Interviewer: The starting design is an antibody Fv against prostate and testis expressed protein 1 from Mustela.

Target: MTDLVQCRMCHLQFPGERCSRGRGVCTATEDEGCVTGRIFKKDGTLWLTFMGCLENCANVDKIKWSVYLVTFRCCRVSDLCNENL

Starting design: VH: QVQLQQSAAELARPGASVKMSCKASGYNFAFYDMHWVKQRPGQGLEWIGYIFPDDGETEYNQNFKDKTTLTADKSSSTAYMQLNSLTSEDSAVYYCAREMPLATDKYWGQGTLVTVSA VL: DIVLTQSPASLAVSLGQRATISCRASESDDDDVIDLMNWFQQTPGQPPKLLIYGDTQLASGVPARFSGSGSGTDFSLNIHPMEEDDTAMYFCQQRSKKYTTFGGGTKLEIK

Co-folded model of the target and the binder:
């Protein structure tokens, strides 16, 4: 059994609001990290945020998704480290 | 692996109630919405509602609000749907589905057939 | 509140050709609507299978001949080249903060 980290989970969050759906905690395995993902409109405004456990989590900047841009931030340093990324 | 195992087919009379189950495994049942979907033979998919098992929050399609009750038992990782006052219009396959907004995965149960006949 | 209108209701396409299925969403300016379209494939006797999520992203294990496009209120699923295994029903799906809506479905067959 290797070290496990707990991550904040939120499946859907609108700007300026508390988590709308899926608020909780997931346990990241040794192959996972804690993620905070943000989806931006083309004009740069934040549209949606999500949080959770992600396999092979890596930071990603402004990857095109449909008409949106997506950013991932990953951490594994401590429990709930993704909560304020 | 995520699995959703639904209960066996139901044969019921008009006016009765049925309660079906969706047993989840392979993930943390409490923290994922469980959706329910109706499909009558040869027809499209109709969203019924969801339950968030952690706190029991539910939301229903207005067409099903007086017909259905969604519940969940965290200790057994099982979601339930009860259909009341059955009519022939309720004869359908009912699916449970775990859905994560913006997620890459969506998992469905195999379906529970409900047949309402006199 | 969201209504999804799929067209056509039925489509026959020759092997190797392009199949295009359209889905129009009612009013994209509803403040609770999530303007991301999902697409499902369903073969008889089976539950739906996710093909496309977030307008354009292929679900795991889905071949690259499937693609999604569109934004706002007008979305399309494309299959090119059409293969025998693609005979199925196809559904679009959209969500709001609280509700989920499916399109009416499109039956796709080999011509």
């Amino acid at each position: 059994m290797t070290d496990l980290v707990q991550c904040r989970m939120c499946h859907l969050q609108f700007p300026g609001e508390r988590c709308s759906r899926g608020r909780g905690v997931c346990t990241a395995t040794e192959d996972e990290g804690c993620v905070t993902g943000r989806i931006f409109k083309k004009d740069g405004t934040l549209w949606l945020t999500f949080m959770g456990c992600l396999e092979n989590c890596a930071n990603v900047d402004k990857i095109k998704w449909s008409v949106y841009l997506v950013t991932f931030r990953c951490c594994r340093v401590s429990d709930l480290c993704n909560e304020n990324l | 692996q995520v699995q959703l195992q639904q209960s066996a087919a139901e044969l019921a009379r008009p006016g009765a109630s049925v309660k079906m189950s969706c047993k989840a495994s392979g993930y943390n049942f409490a923290f994922y919405d469980m959706h329910w979907v109706k499909q009558r033979p040869g027809q499209g998919l109709e969203w019924i509602g969801y339950i968030f098992p952690d706190d029991g929050e539910t939301e229903y399609n207005q067409n099903f609000k007086d017909k259905t009750t969604l519940t969940a038992d965290k200790s057994s990782s099982t979601a339930y749907m009860q259909l009341n006052s059955l009519t022939s219009e309720d004869s359908a396959v009912y699916y449970c589905a775990r859905e994560m907004p913006l997620a890459t995965d969506k998992y469905w149960g195999q379906g529970t057939l409900v047949t309402v006949s006199a | 509140d969201i209504v999804l209108t799929q067209s056509p209701a039925s489509l026959a396409v020759s092997l190797g050709q392009r199949a295009t299925i359209s889905c129009r969403a009612s009013e994209s300016d509803d403040d609770d609507v999530i303007d991301l379209m999902n697409w499902f494939q369903q073969t008889p006797g089976q539950p739906p299978k996710l093909l496309i999520y977030g307008d354009t992203q292929l679900a795991s294990g889905v071949p690259a001949r499937f693609s999604g496009s569109g934004s706002g209120t007008d979305f399309s699923l494309n299959i090119h080249p059409m293969e025998e295994d693609d005979t199925a029903m196809y559904f679009c799906q959209q969500r709001s903060k609280k509700y989920t809506t499916f399109g009416g479905g499109t039956k796709l067959e080999i011509k």

How does it sit?

Designer: Every structure and binding outcome here is computed, not measured. H: and L: mark the heavy and light chains, each numbered sequentially, and target residues have no prefix.

The target's R21 loop meets H:D33, H:H35, H:Y50 and the backbone of CDR-L3, while L:K97 pairs with E17. H:F31 and H:Y32 cover the strands around M9, and CDR-H3 reaches H11 and I39. The light chain lies across an aromatic surface of W47, W65 and Y68.

Interviewer: Do L:L36R and L:Q57L leave binding intact?

Designer: No, they severely impair predicted binding. In the parent, the best design so far, L:L36 rests against W47 and Y68, and L:Q57 against W65. The variant cannot be placed reliably, so its contacts are unknown. Burying a charge where leucine sat may be costly, but neither change is seen alone.

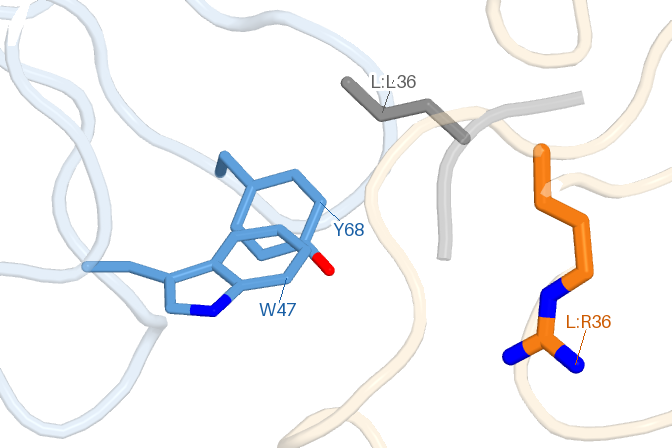
L:L36R beside W47 and Y68, with the old side chain gray, the new one orange and target residues blue. Each close-up shows one of several predicted models, with close polar atoms joined by dashes; the text goes by what most predictions agree on, which may be fewer bonds.

Interviewer: Would H:Y50S with H:L102W be worth keeping?

Designer: No, predicted binding declines sharply. The parent's H:Y50 leans on R21 and H:L102 on I39, while the variant has no trustworthy placement. Serine may leave R21 unsupported, or tryptophan may be too bulky for the tip of CDR-H3.

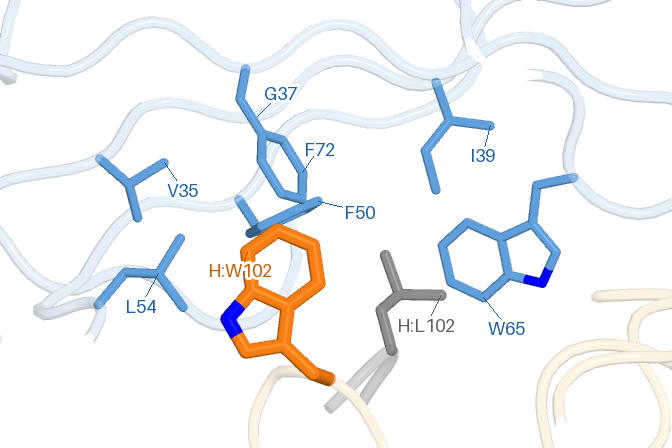
H:L102W laid onto the parent's pose, with target residues including I39, F50 and W65.

Interviewer: Do H:H35F and L:D35T improve recognition of the target?

Designer: Yes, modelled recognition improves, and this becomes the parent. H:F35 gives up the histidine's hydrogen bond to R21 and finds no lasting contact. L:T35 hydrogen-bonds to Y68, which the aspartate only grazed, and L:K97 gains contact with S20. Those gains may outweigh the loss, or phenylalanine may help within the antibody.

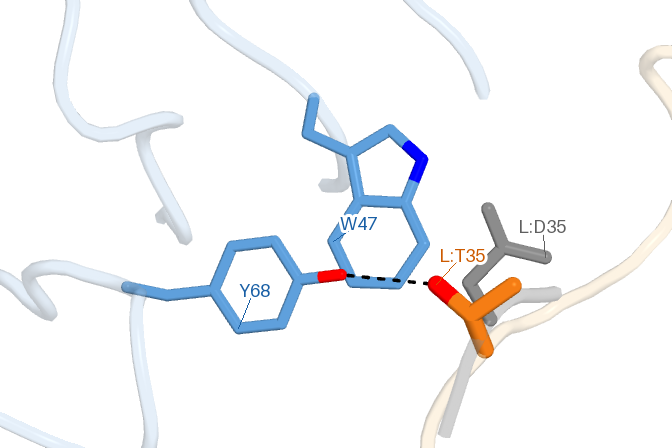
L:D35T with the target's W47 and Y68.

Interviewer: Is the binder improved by H:M100G with the reversal L:T35D?

Designer: It appears so in the prediction, and both carry forward. H:M100 had no consistent contact, and glycine just brushes H11. L:D35 loses the bond to Y68, so that bond seems dispensable. Elsewhere, H:D33 bonds to the G22 backbone, H:F52 meets R23, and H:D55 forms a salt bridge with R23. Removing the methionine side chain may let the heavy chain settle against this loop.

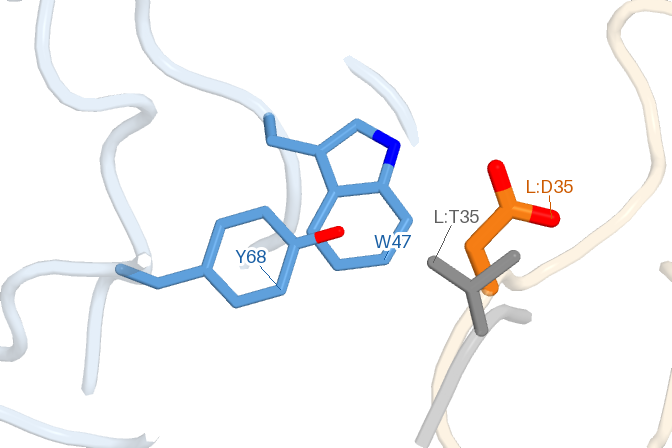
L:T35D with the target's W47 and Y68.

Interviewer: Does binding survive H:L102I and L:R95H?

Designer: It is predicted to suffer badly. Isoleucine keeps the leucine's backbone bond with H11 and its contact with F50, but loses I39, perhaps because it branches closer to the backbone. L:H95 removes a positive charge near R21, which sounds helpful, yet hardly reaches that residue. Although L:D35 gains a bond to Y68, the salt bridges from H:D55 and H:E57 to R23 disappear.

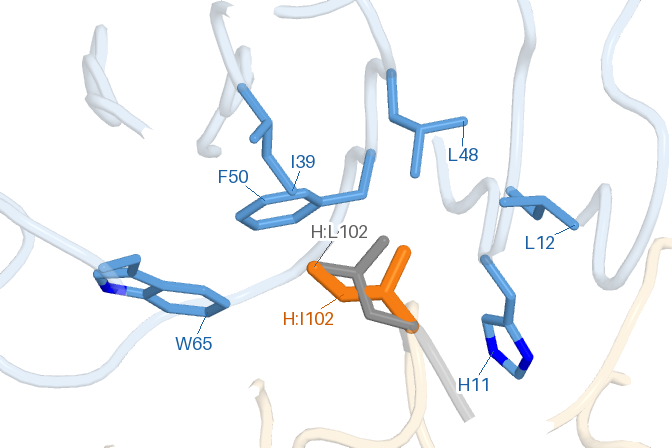
H:L102I among target residues including H11, I39 and F50.

Interviewer: If H:F31N and L:T56V were adopted, would they earn their place?

Designer: No, expected binding declines. H:F31 covers G24 and V25, whereas asparagine touches M9 and G24. L:V56 loosens the threonine's contact with S66. H:L102 picks up W65, but L:K97 leaves S20. Losing the broad phenyl surface could matter, as could losing the threonine hydroxyl.

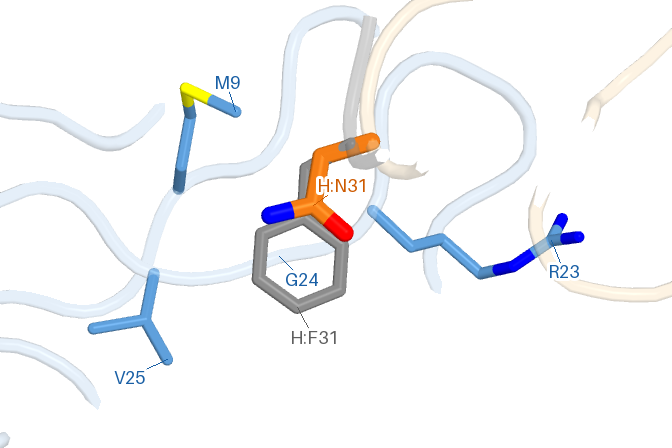
H:F31N with the target's M9, R23, G24 and V25.

Interviewer: Does L:T56V paired with L:R95V confer better recognition?

Designer: No, predicted recognition worsens. Here L:V56 keeps the contact with S66. L:V95 removes the like charge beside R21 and only skims it, while the L:S96 backbone gains a bond to R21 and L:K97 again loses S20. The contacts explain little. L:T56V is common to this variant and the previous one, which makes it suspect without isolating it.

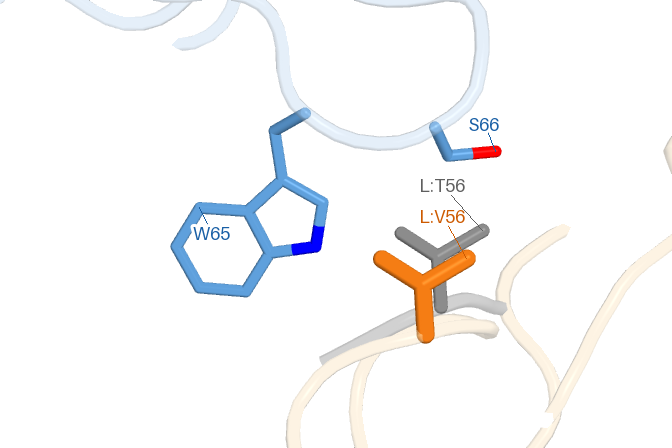
L:T56V with the target's W65 and S66.

Interviewer: Do H:G100Q and L:V33F make a better binder?

Designer: Apparently not; modelled binding worsens. Before and after, H:100 only grazes H11 and L:33 only grazes W47. However, H:D33 loses G22, and H:F52 and H:D55 lose R23. These are the contacts that arrived with H:G100, which supports the inference that glycine helps indirectly, through space or backbone freedom.

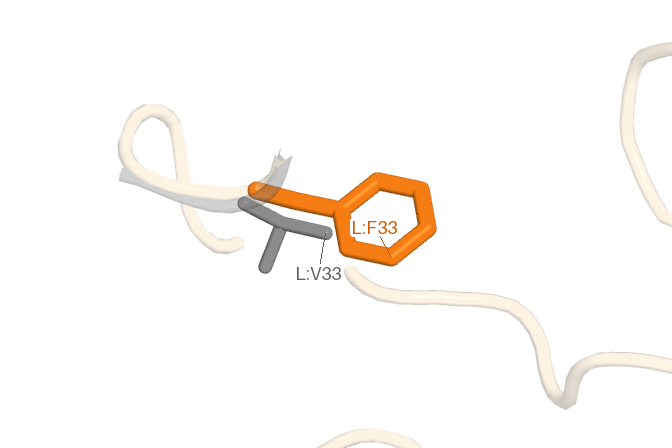
L:V33F, with no target residue near enough to draw.

Interviewer: Do H:F52H and H:P101I leave binding intact?

Designer: Yes, and they are predicted to improve it, giving a new parent. H:F52 lay against G22 and R23. Histidine stays against R23 and hydrogen-bonds to its backbone, which a phenyl ring cannot do. H:I101 keeps the proline's contact with H11 and extends a hydrophobic surface to F50. H:N28 also gains a bond to the V25 backbone. Either change, or both, could be responsible.

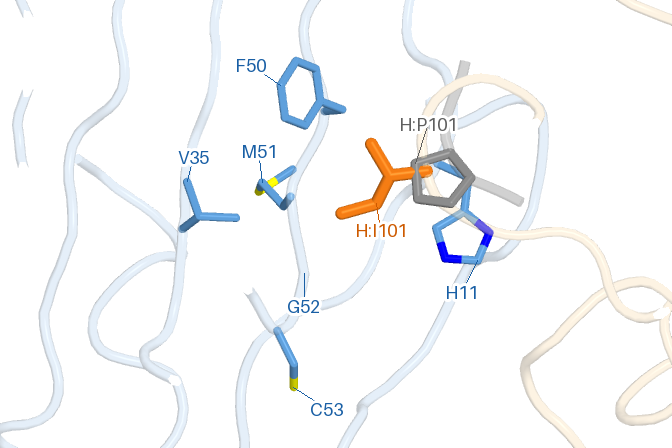
H:P101I among target residues including H11, V35 and F50.

Interviewer: Would H:D33N and H:Y50W be worth adopting?

Designer: Not especially; predicted binding barely changes, so the parent stays. H:N33 retains the bond to G22 but, being neutral, loses the salt bridge with R21. Tryptophan touches R21 more lightly than tyrosine did. New backbone bonds from L:K98 and L:Y99 to R21 may compensate.

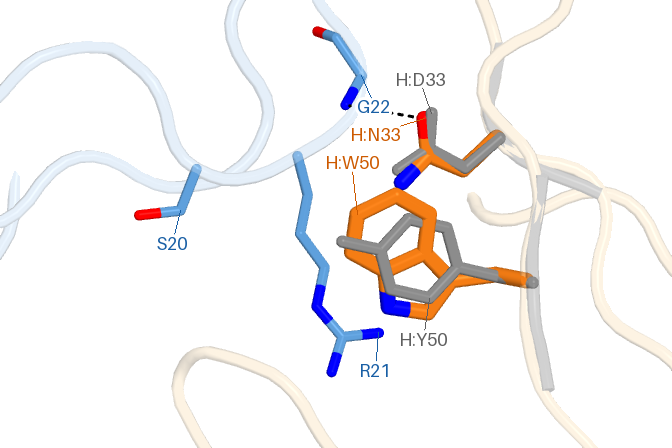
H:D33N and H:Y50W with the target's S20, R21 and G22.

Interviewer: Is the target recognized better with H:F35Y and H:H52S?

Designer: No, computed recognition is far worse. Neither ring at H:35 holds a target contact, and H:S52 loses the histidine's whole grip on R23. The bonds from H:N28 to V25 and H:D33 to G22 go too, and H:F31 trades R23 for M9. Serine is probably too short, though the added tyrosine hydroxyl might also disturb the antibody internally.

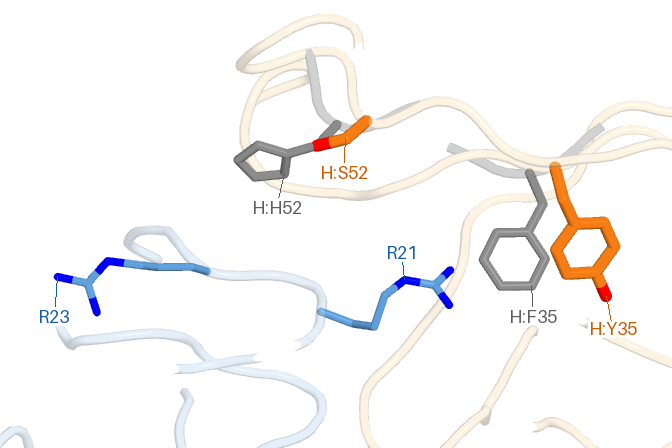
H:H52S and H:F35Y with the target's R21 and R23.

Interviewer: Is the design improved by H:E99Y and L:T56N?

Designer: It appears not; predicted binding falls steeply. H:E99 forms a salt bridge with R21, whereas tyrosine lies against H11 and R21 without balancing the charge. L:56 stays at the fringe of W65 and S66. H:N28 loses V25 and L:S71 loses V67, and L:R95 moving away from R21 brings no rescue. The missing acid is the likeliest cause.

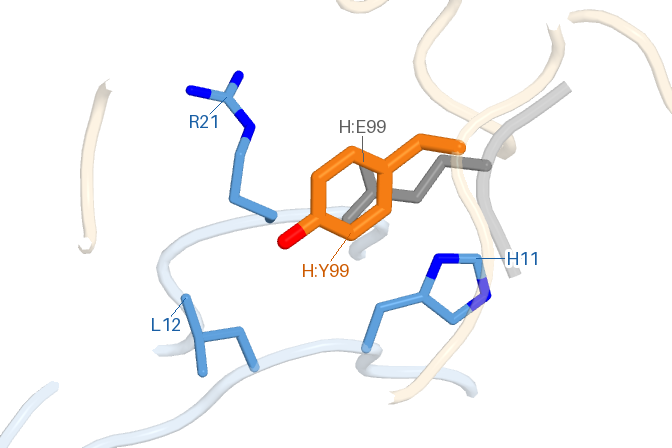
H:E99Y with the target's H11, L12 and R21.

Interviewer: Does binding hold up under H:E57Q and H:L102M?

Designer: Yes, it is essentially untouched in the model, and the parent is retained. Glutamine reduces the salt bridge with R23 to a glancing touch, perhaps tolerable because H:D55 still supplies an acid. H:M102 loses the backbone bond with H11 but stays on F50, suggesting that a flexible hydrophobic chain can stand in for leucine.

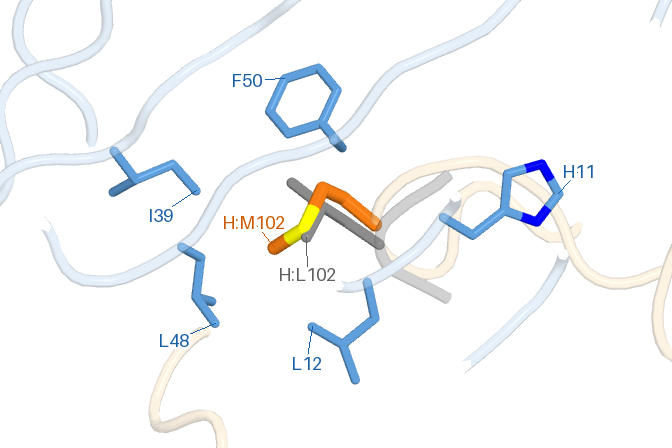
H:L102M among target residues including H11, I39 and F50.

Interviewer: Would H:Y32V and L:D32L be changes to keep?

Designer: No, expected binding drops a long way. H:Y32 spans M9, H11 and C26, while valine reaches only M9. L:D32 was scarcely touching F14, and leucine finds no regular partner. L:D30 gains a salt bridge with K41 and a backbone bond to W47, but the bonds from H:N28 to V25 and L:K97 to R21 vanish. Losing the tyrosine's reach plausibly matters most.

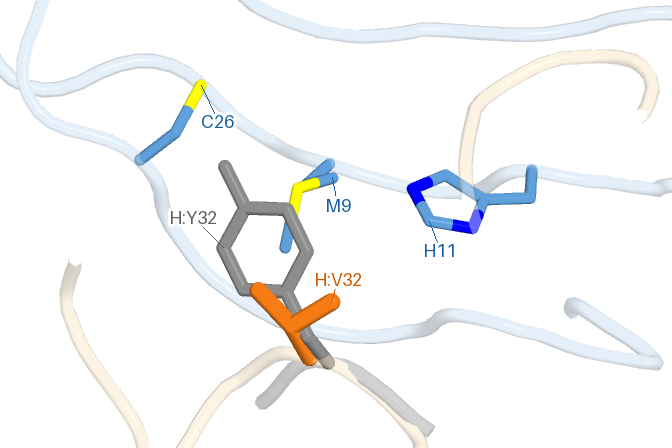
H:Y32V with the target's M9, H11 and C26.

Interviewer: Do L:D55L and L:K97Y confer improved recognition?

Designer: No, predicted recognition worsens greatly. L:L55 still touches S66 but cannot make the aspartate's hydrogen bond. L:Y97 rests on L12 and F14, giving up the lysine's salt bridge with E17, contact with S20 and backbone bond to R21. H:N28, H:D33 and L:S71 also lose V25, G22 and V67, respectively. Hydrophobic contact seems a poor substitute for these polar pairings.

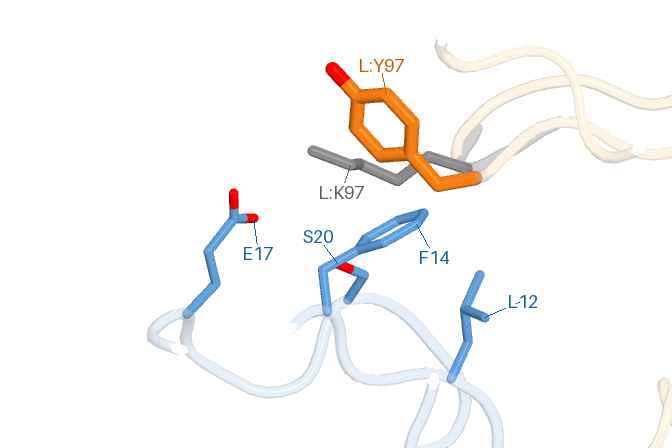
L:K97Y with the target's L12, F14, E17 and S20.

Interviewer: Which design comes out best overall?

Designer: The one carrying H:H35F, H:F52H, H:M100G and H:P101I, with the original light chain. It is predicted to bind far better than the start, and its interface is modelled with confidence.

Final design: VH: QVQLQQSAAELARPGASVKMSCKASGYNFAFYDMFWVKQRPGQGLEWIGYIHPDDGETEYNQNFKDKTTLTADKSSSTAYMQLNSLTSEDSAVYYCAREGILATDKYWGQGTLVTVSA VL: DIVLTQSPASLAVSLGQRATISCRASESDDDDVIDLMNWFQQTPGQPPKLLIYGDTQLASGVPARFSGSGSGTDFSLNIHPMEEDDTAMYFCQQRSKKYTTFGGGTKLEIK

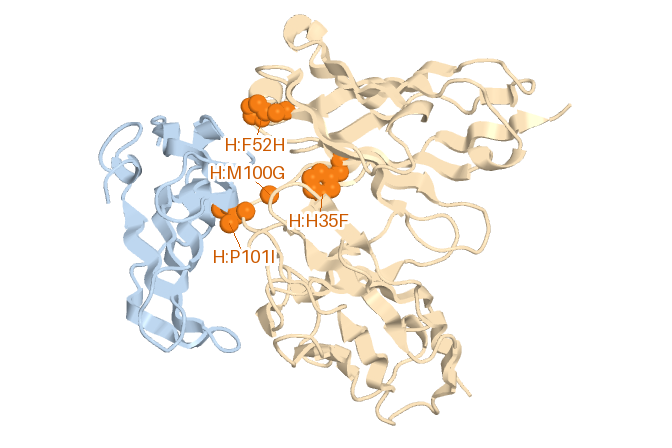
The whole final complex, with the target pale blue, the binder pale orange and side chains that differ from the start as orange spheres.

Interviewer: What does this target want from a binder?

Designer: The predictions favor acids around its arginine loop, with H:E99 and H:D33 at R21, and H:D55 and H:E57 at R23. Variants that neutralize H:D33 or H:E57 hold level. They also favor a hydrogen-bonding ring at H:52 and glycine at H:100. Over the strands, they prefer aromatics at H:31 and H:32, isoleucine at H:101, and leucine or methionine at H:102 against F50. On the light chain, they favor leucine at L:36 against W47 and Y68, aspartate at L:55 for S66, and lysine at L:97 for E17.

Because the changes come in pairs, each preference is an inference. Still, the predictions argue against shrinking the contacting rings, putting tryptophan or isoleucine at H:102, replacing L:T56, or trading polar partners for hydrophobic bulk. Even L:R95, despite its like charge near R21, is replaced only in variants predicted to bind worse.